# Nanobody binding to an actinomycete alpha/beta hydrolase

The target is an alpha/beta hydrolase fold protein from Actinomycetes, possibly one domain of a longer chain. The binder is a 122-residue nanobody.

Target sequence: MVLLSHDMVGTGDTVVLLHSSVCDRRMWDPQWQSLLDAGYRVVRCDFRGYGQTPVPDAPNNNADDVRELLDALGIEQTAVVGSSYGGRVALEFAARWPNRVSALALLCAGSPHHEPTAELDTFDAEEEALVDADDLDGAVELNVRTWLGPDADDETRERVRGMQRHAYDVQLAAEGEYDQLEADCELSTITARTLIVSGKHDLDYFQQVAIDLADRLSDARHVQLPWGGHLPSLERPAETATLLKDFLNASS

Starting binder: QVQLQESGGGSVQAGGSLTLSCAASGYTFSTYNMGWFRQAPGKENEGVAAIYYRKNGTTYADSVKGRFTISRDNAKDTVYLRMNSLKPEDTAIYYCASIYYGPQGHTIREYWGQGTQVTVSS

Predicted structure:
Amino acid sequence: MVLLSHDMVGTGDTVVLLHSSVCDRRMWDPQWQSLLDAGYRVVRCDFRGYGQTPVPDAPNNNADDVRELLDALGIEQTAVVGSSYGGRVALEFAARWPNRVSALALLCAGSPHHEPTAELDTFDAEEEALVDADDLDGAVELNVRTWLGPDADDETRERVRGMQRHAYDVQLAAEGEYDQLEADCELSTITARTLIVSGKHDLDYFQQVAIDLADRLSDARHVQLPWGGHLPSLERPAETATLLKDFLNASS
Amino acid sequence: QVQLQESGGGSVQAGGSLTLSCAASGYTFSTYNMGWFRQAPGKENEGVAAIYYRKNGTTYADSVKGRFTISRDNAKDTVYLRMNSLKPEDTAIYYCASIYYGPQGHTIREYWGQGTQVTVSS
């Protein structure tokens, strides 16, 4: 399989940005220049079937795909920022290759070690029904309504619609689909200092994951955003950029 | 109670054929991806074949391409693995797996059968 489509700019310590399954790497546009101005080398990528990365042509593991990208770029160690599904991938990456991760920031992340909730199952069933009925406009609106908190402006909502519609178009046009492989991992192997961010307006699954991770990880701090929905980096971009920079700039 | 029950294993001479079946119960079979995995003595578990629910797309391990065929019957909640041109290296315990991936990637549910032995003699 080809490497993940990506952007890399800057010099200095590396930060890798992993997108939500609601979005693609463009979700990081509001933080991109701010992180570069702070002196980081910034990398962002599209998971398979998102943005400019083709759908898989064989079963794949998303953390393996990220590792292969970083190896090809010559990056031995990096801070990792993951949003939602990207947070789930970041957790697996940090657990499997703890020496590769200097700091870990998780924004409303899922976890491979936490059971889905009834609320999340309800969303899955609704989205699946819309897609199976070929109501892609309805599926896009369900995602925008569900995942963007009340502070997201109309321009942000429109960008998310575009990213979601593109992902549906690419994934549903593919002749086949392939398993996303899970790798066994132990969260206890994560040694990176960790920022865990949750939104008070987010679905209960993601809030529960944040609490569970704060209890499991040896060097973690949990911040719950009273204004935050599921995608705080898009809902209050400047405030989230400041939170990330303050975290990344702090020494361990 | 979710159950996956494999059947159709047994002994066969090299060059022979077997068809494995896996009957599923206790969940909505039609929305799950299905796969066959195998574990030979002293080896790690490897994926053999998968069939995906949305478009019935299939994948195969390189070692079995052209010899094995996976198929499913959603009316009977059953997945099949037709194995032709069997070789001694196909000897293993074969496991059926049923896998659900939620659309945002956070809901993953896996169910595994107990396995059925396939033995291929030289």

Residues are numbered sequentially along each chain, without an antibody numbering scheme. All structures here are models, and all effects on binding are computed estimates that no experiment has tested.

The site is rich in acidic residues. In the starting design, the binder's CDR3 loop reaches a pocket lined by the target's Ser21, Ser84, Tyr85, Phe123, Asn143, Trp147, Tyr205 and Phe206. Beside it lies a helical patch carrying Asp121, Asp124, Glu127, Glu128 and Asp132. The binder's CDR2 meets both this patch and the target segment from Leu172 to Gln180, which CDR1 and CDR3 also touch.

## CDR3 and its neighboring loops

The first variant puts serine in place of the binder's Asn33, phenylalanine in place of Tyr101 and leucine in place of Gly102. It is predicted to bind far more weakly than the starting design. Originally, Asn33 hydrogen-bonds to the target's Asp179, Tyr101 packs against Asp179 and Gln180 and bonds to the latter's backbone, and Gly102 grazes Asp124. The variant has no reliable modeled pose. Lost polar contacts or crowding at 102 could be responsible, but the substitutions cannot be judged separately.

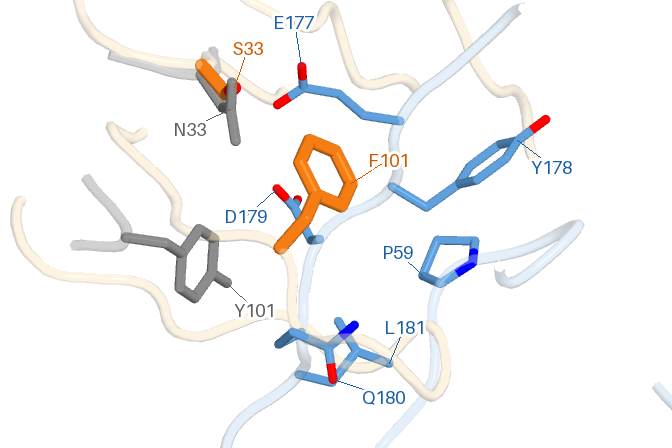
Phenylalanine at 101 and serine at 33, overlaid on the earlier pose near Asp179 and Gln180, with old side chains gray, new ones orange and target residues blue. Only one of the repeated predictions is pictured each time, with dashes for its possible hydrogen bonds; the discussion ignores those that don't recur across predictions.

Lysine in place of Gln104, in CDR3, strongly favors binding in the prediction. Glutamine hydrogen-bonds to the target's Ser21 and Asn143 and rests against Phe123 and Trp147. Lysine keeps the Asn143 bond, the Phe123 contact and a backbone bond to Ser21. It adds a salt bridge to Glu127, a hydrogen bond to Gln164 and packing against Val22. Its long, positively tipped chain appears to suit a pocket with hydrophobic walls and a nearby carboxylate. This variant becomes the best design so far.

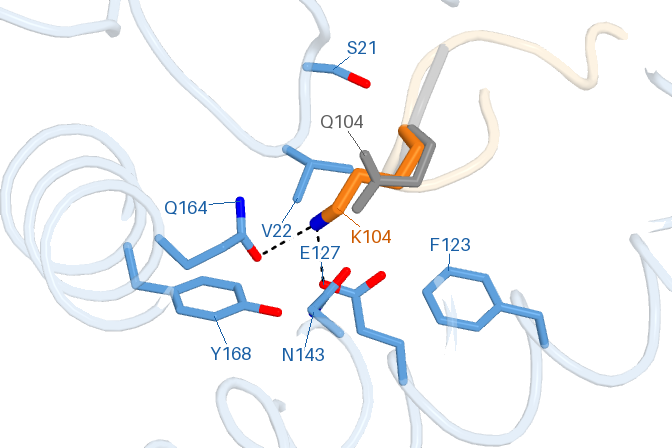
Lysine in place of Gln104, among the target's Ser21, Phe123, Glu127, Asn143 and Gln164.

Introduced together, phenylalanine in place of Tyr53, arginine in place of Tyr100 and aspartate in place of Lys104 are a large predicted setback. In the best design so far, the binder's Tyr53 and Tyr100 hydrogen-bond to the target's Asp132 and Glu128, respectively. The variant removes both hydroxyls, reverses the charge that pairs with Glu127, and yields no dependable pose. Charge repulsion is a plausible cause, though it is not tested alone.

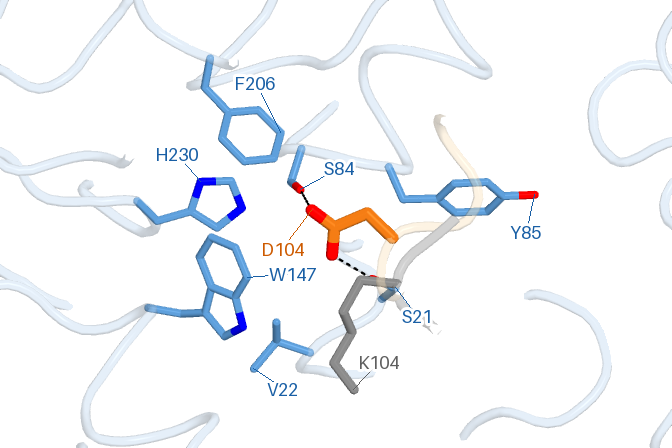
Aspartate in place of Lys104, with the target's Ser21, Ser84, Tyr85 and Trp147.

With methionine in place of Thr107, the computed strength of binding shrinks sharply. This CDR3 threonine sits against the target's Pro116 and hydrogen-bonds to Asp124. Methionine is longer and has no hydroxyl, and the model finds no convincing placement for the binder. The position probably needs a compact hydrogen-bond donor.

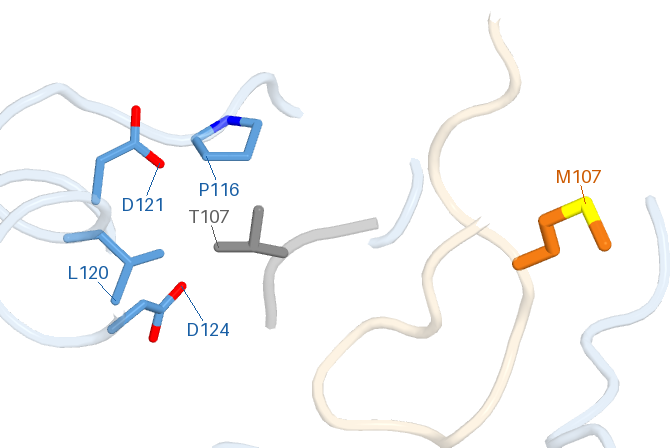
Methionine in place of Thr107, overlaid on the earlier pose beside the target's Pro116 and Asp124.

## The target segment from Leu172 to Gln180

The binder bearing glycine in place of Lys55 is expected to engage the target less tightly than the best design so far. This CDR2 lysine hydrogen-bonds to the backbone of the target's Leu172 and Ala174, while its own backbone bonds to Glu177. Glycine holds no lasting contact, and the binder's His106 also loses its backbone bond to the target's Arg88. The lysine's amino group likely anchors CDR2 on exposed carbonyl oxygens.

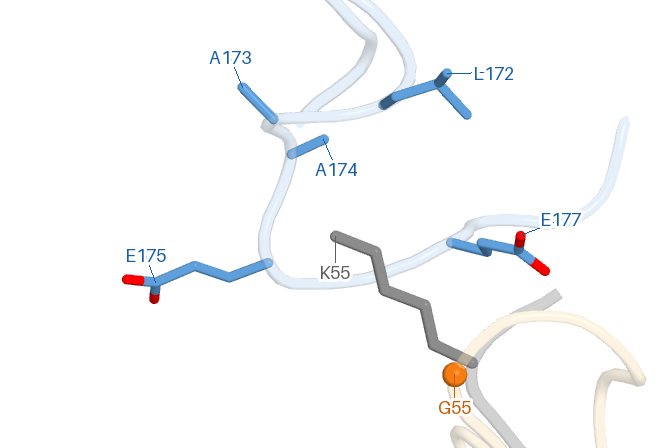
Glycine in place of Lys55, near the target's Leu172, Ala174 and Glu177.

Versus the best design so far, glutamine in place of Tyr101 is predicted to bind about equally well. The tyrosine now only brushes the target's Glu128 and Gln180, whereas glutamine hydrogen-bonds to the Gln180 backbone. An aromatic ring seems dispensable here, but the new bond brings no clear gain, so tyrosine stays.

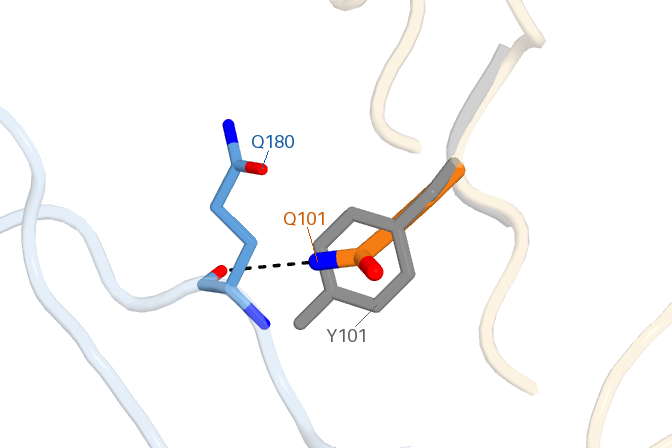
Glutamine in place of Tyr101, beside the target's Gln180.

The variant with threonine in place of Tyr101 binds more weakly in the model. Threonine replaces the tyrosine's light touch with no steady contact at all. Since glutamine is tolerated, threonine may be too short to reach the target, or its branching may disturb the loop.

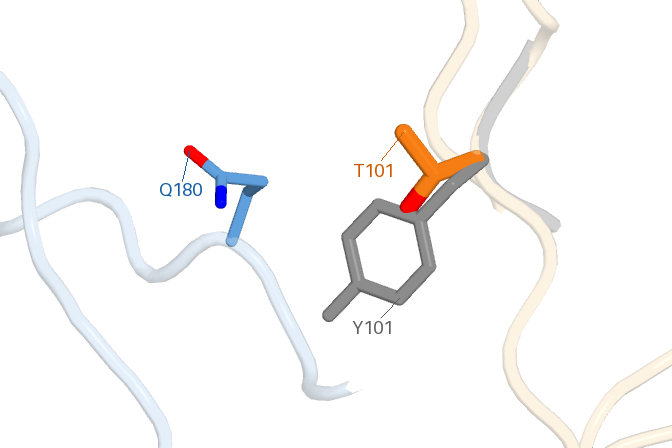
Threonine in place of Tyr101, with the target's Gln180.

Alanine in place of Arg54, leucine in place of Asn56 and alanine in place of Gly105 together strongly disfavor predicted binding. Beforehand, Arg54 packs against the target's Leu172 and bonds through its backbone to Glu177. Asn56 skims Glu177, and Gly105 skims Tyr85 and Arg88. Afterward, no trustworthy pose emerges. Removing a positive charge near an acidic surface could explain this, as could crowding at 105, and the effects are not separated.

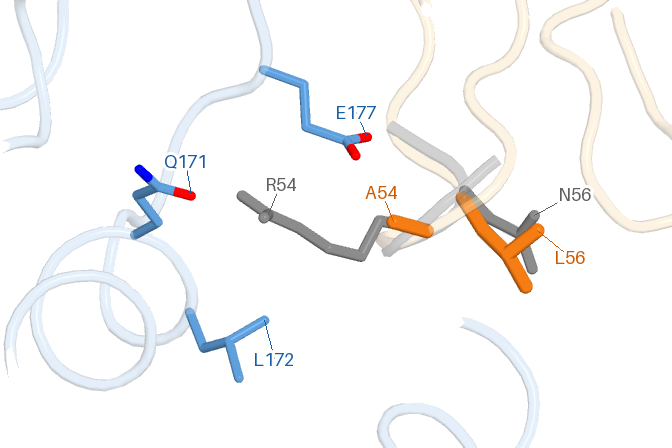
Alanine at 54 and leucine at 56, overlaid on the earlier pose near the target's Leu172 and Glu177.

## CDR2 and the acidic surface

Arginine in place of Tyr53, serine in place of Gly102 and leucine in place of Pro103 are jointly a predicted improvement. Where tyrosine hydrogen-bonds to the target's Asp132, arginine forms salt bridges with both Glu128 and Asp132, and the neighboring Arg54 also pairs with Glu128. Leucine keeps proline's packing against Glu127 and Glu128 and trades Asp124 for the hydrophobic Val131. Serine makes only light contact. Better charge matching and nonpolar packing may both contribute, and all three substitutions are carried forward.

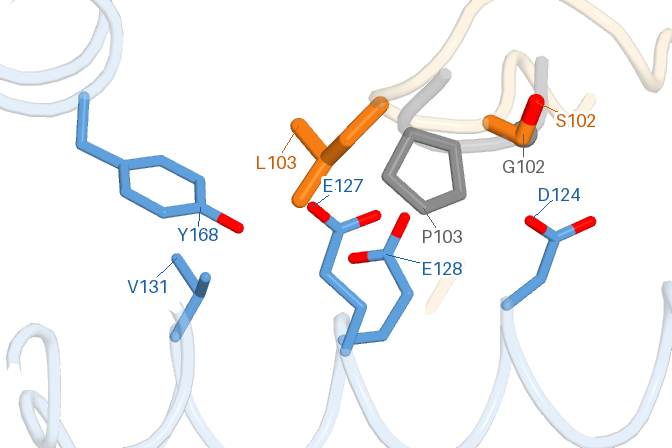
Leucine at 103 and serine at 102, beside the target's Asp124, Glu127, Glu128 and Val131.

With histidine in place of Gly57, the modeled strength of binding grows. Glycine makes no sustained contact from this CDR2 position, but the histidine ring lies against the target's Gly176 and Glu177. The binder's Tyr52 also regains a hydrogen bond to Asp179 that was lost in the preceding variant. The ring appears to fill unused space, and His57 joins the best design so far.

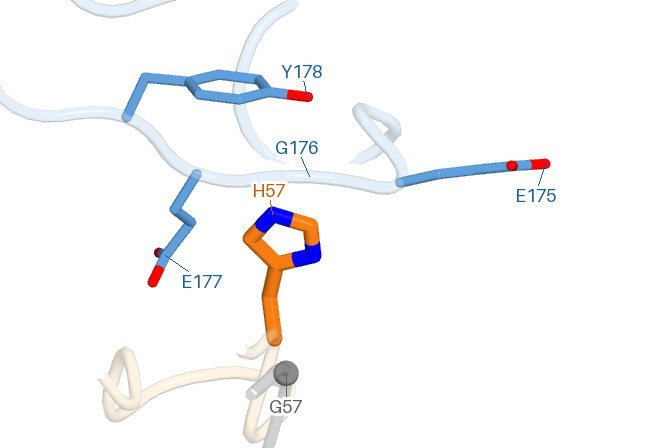
Histidine in place of Gly57, next to the target's Gly176 and Glu177.

The binder bearing asparagine in place of Arg53 is predicted to hold the target less tightly. The salt bridges to the target's Glu128 and Asp132 disappear, leaving a faint contact with Glu177. The binder's Tyr101 and Ile108 also lose packing against Gln180 and Glu182, respectively. This single change suggests that arginine's reach and charge matter, although it does not compare arginine with the original tyrosine.

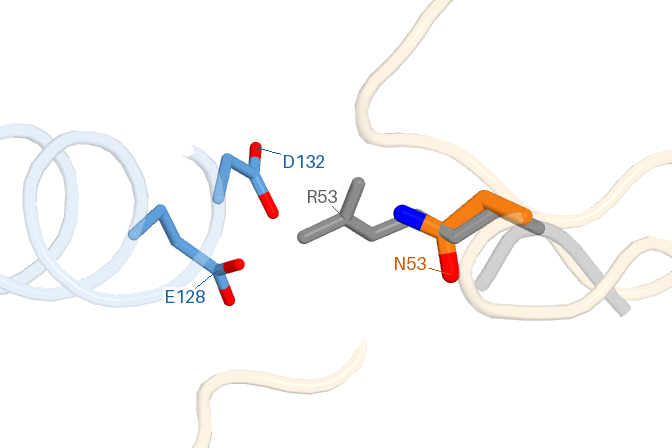
Asparagine in place of Arg53, with the target's Glu128 and Asp132.

## CDR3 from Tyr100 to Gly105

Versus the best design so far, phenylalanine in place of Leu103 is expected to bind about equally well. The ring keeps leucine's contacts with the target's Glu127, Glu128 and Val131 and extends to Tyr168 and Leu172. Meanwhile, the binder's Ser102 loses packing against Asp124, and Lys104 against Glu127. These losses may offset the wider coverage, and leucine is retained.

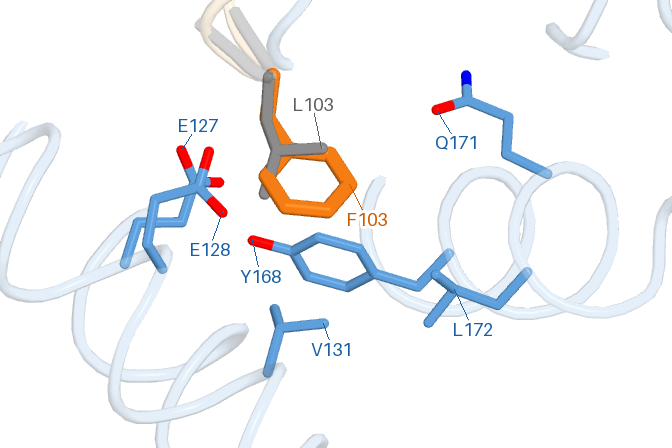
Phenylalanine in place of Leu103, near the target's Val131, Tyr168 and Leu172.

Combining arginine in place of Tyr100, phenylalanine in place of Tyr101 and serine in place of Gly105 gives far weaker predicted binding. Before the change, Tyr100 hydrogen-bonds to the target's Glu128, Tyr101 packs against Asp179 and Gln180, and Gly105 lies close to Tyr85 and Arg88. The variant settles into no credible pose. Each of these positions has been altered in another variant that fared as badly, but always alongside other changes, so the cause remains open.

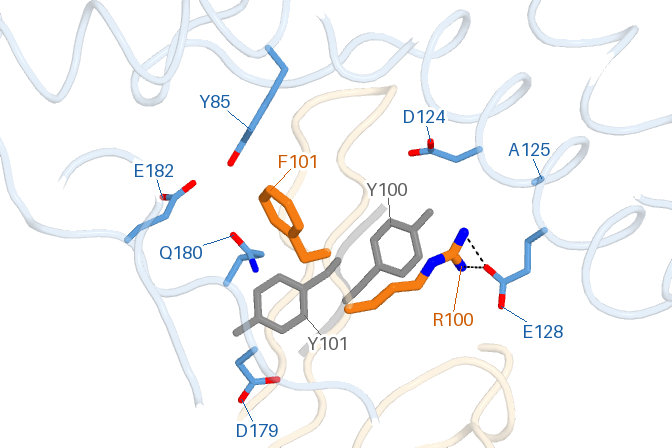
Phenylalanine at 101 and arginine at 100, with the target's Glu128, Asp179 and Gln180.

Arginine in place of Lys104 has a roughly neutral influence on computed binding. It keeps the salt bridge to the target's Glu127, the packing against Phe123 and the backbone bond to Ser21. It gives up lysine's bonds to Asn143 and Gln164 and gains one to the Ser21 backbone. A long, positive side chain seems to matter more than the exact hydrogen-bond partners. Lysine stays.

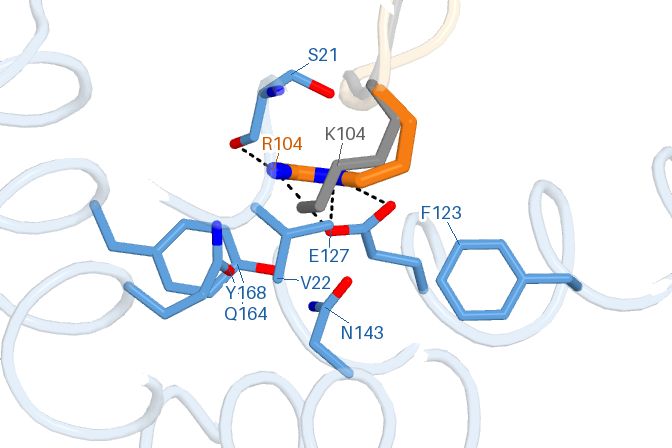
Arginine in place of Lys104, among the target's Ser21, Phe123, Glu127, Asn143 and Gln164.

## What the target asks of a binder

The best design overall carries Arg53, His57, Ser102, Leu103 and Lys104. It has a confidently modeled interface and is predicted to bind far better than the starting design.

Final binder: QVQLQESGGGSVQAGGSLTLSCAASGYTFSTYNMGWFRQAPGKENEGVAAIYRRKNHTTYADSVKGRFTISRDNAKDTVYLRMNSLKPEDTAIYYCASIYYSLKGHTIREYWGQGTQVTVSS

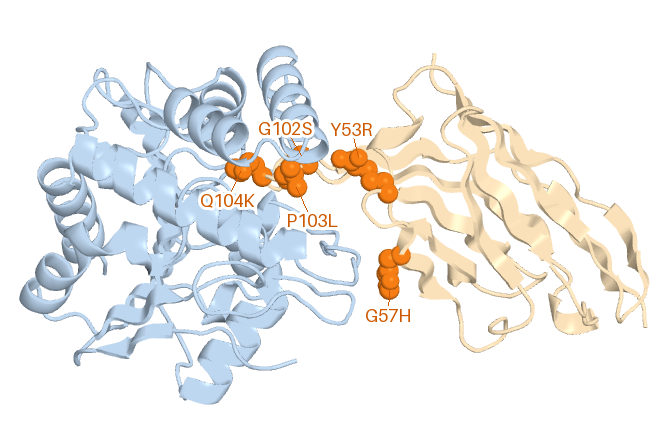
The final complex, with the target pale blue, the binder pale orange and the side chains that differ from the start as orange spheres.

The predictions favor long, positive side chains placed where they meet specific partners. These are lysine or arginine at binder position 104 for the target's Glu127, arginine at 53 for Glu128 and Asp132, and lysine at 55 for the backbone of Leu172 and Ala174. They also favor histidine at 57 against Gly176 and Glu177, and threonine at 107 beside Asp124. Position 103 accepts leucine or phenylalanine against Val131, and position 101 accepts tyrosine or glutamine near Gln180.

The binder's Tyr52, Arg54, Tyr100, His106, Ile108 and Arg109 also carry the modeled interface, with His106 lying against the target's Ser84, Tyr85, Tyr205 and Phe206. None is tested individually.

The predictions argue against methionine at 107 and against shortening the side chains at 53, 55 or 101 to asparagine, glycine or threonine, respectively. Aspartate at 104, arginine at 100 and replacements for Gly105 are also suspect, though that evidence comes only from combined substitutions.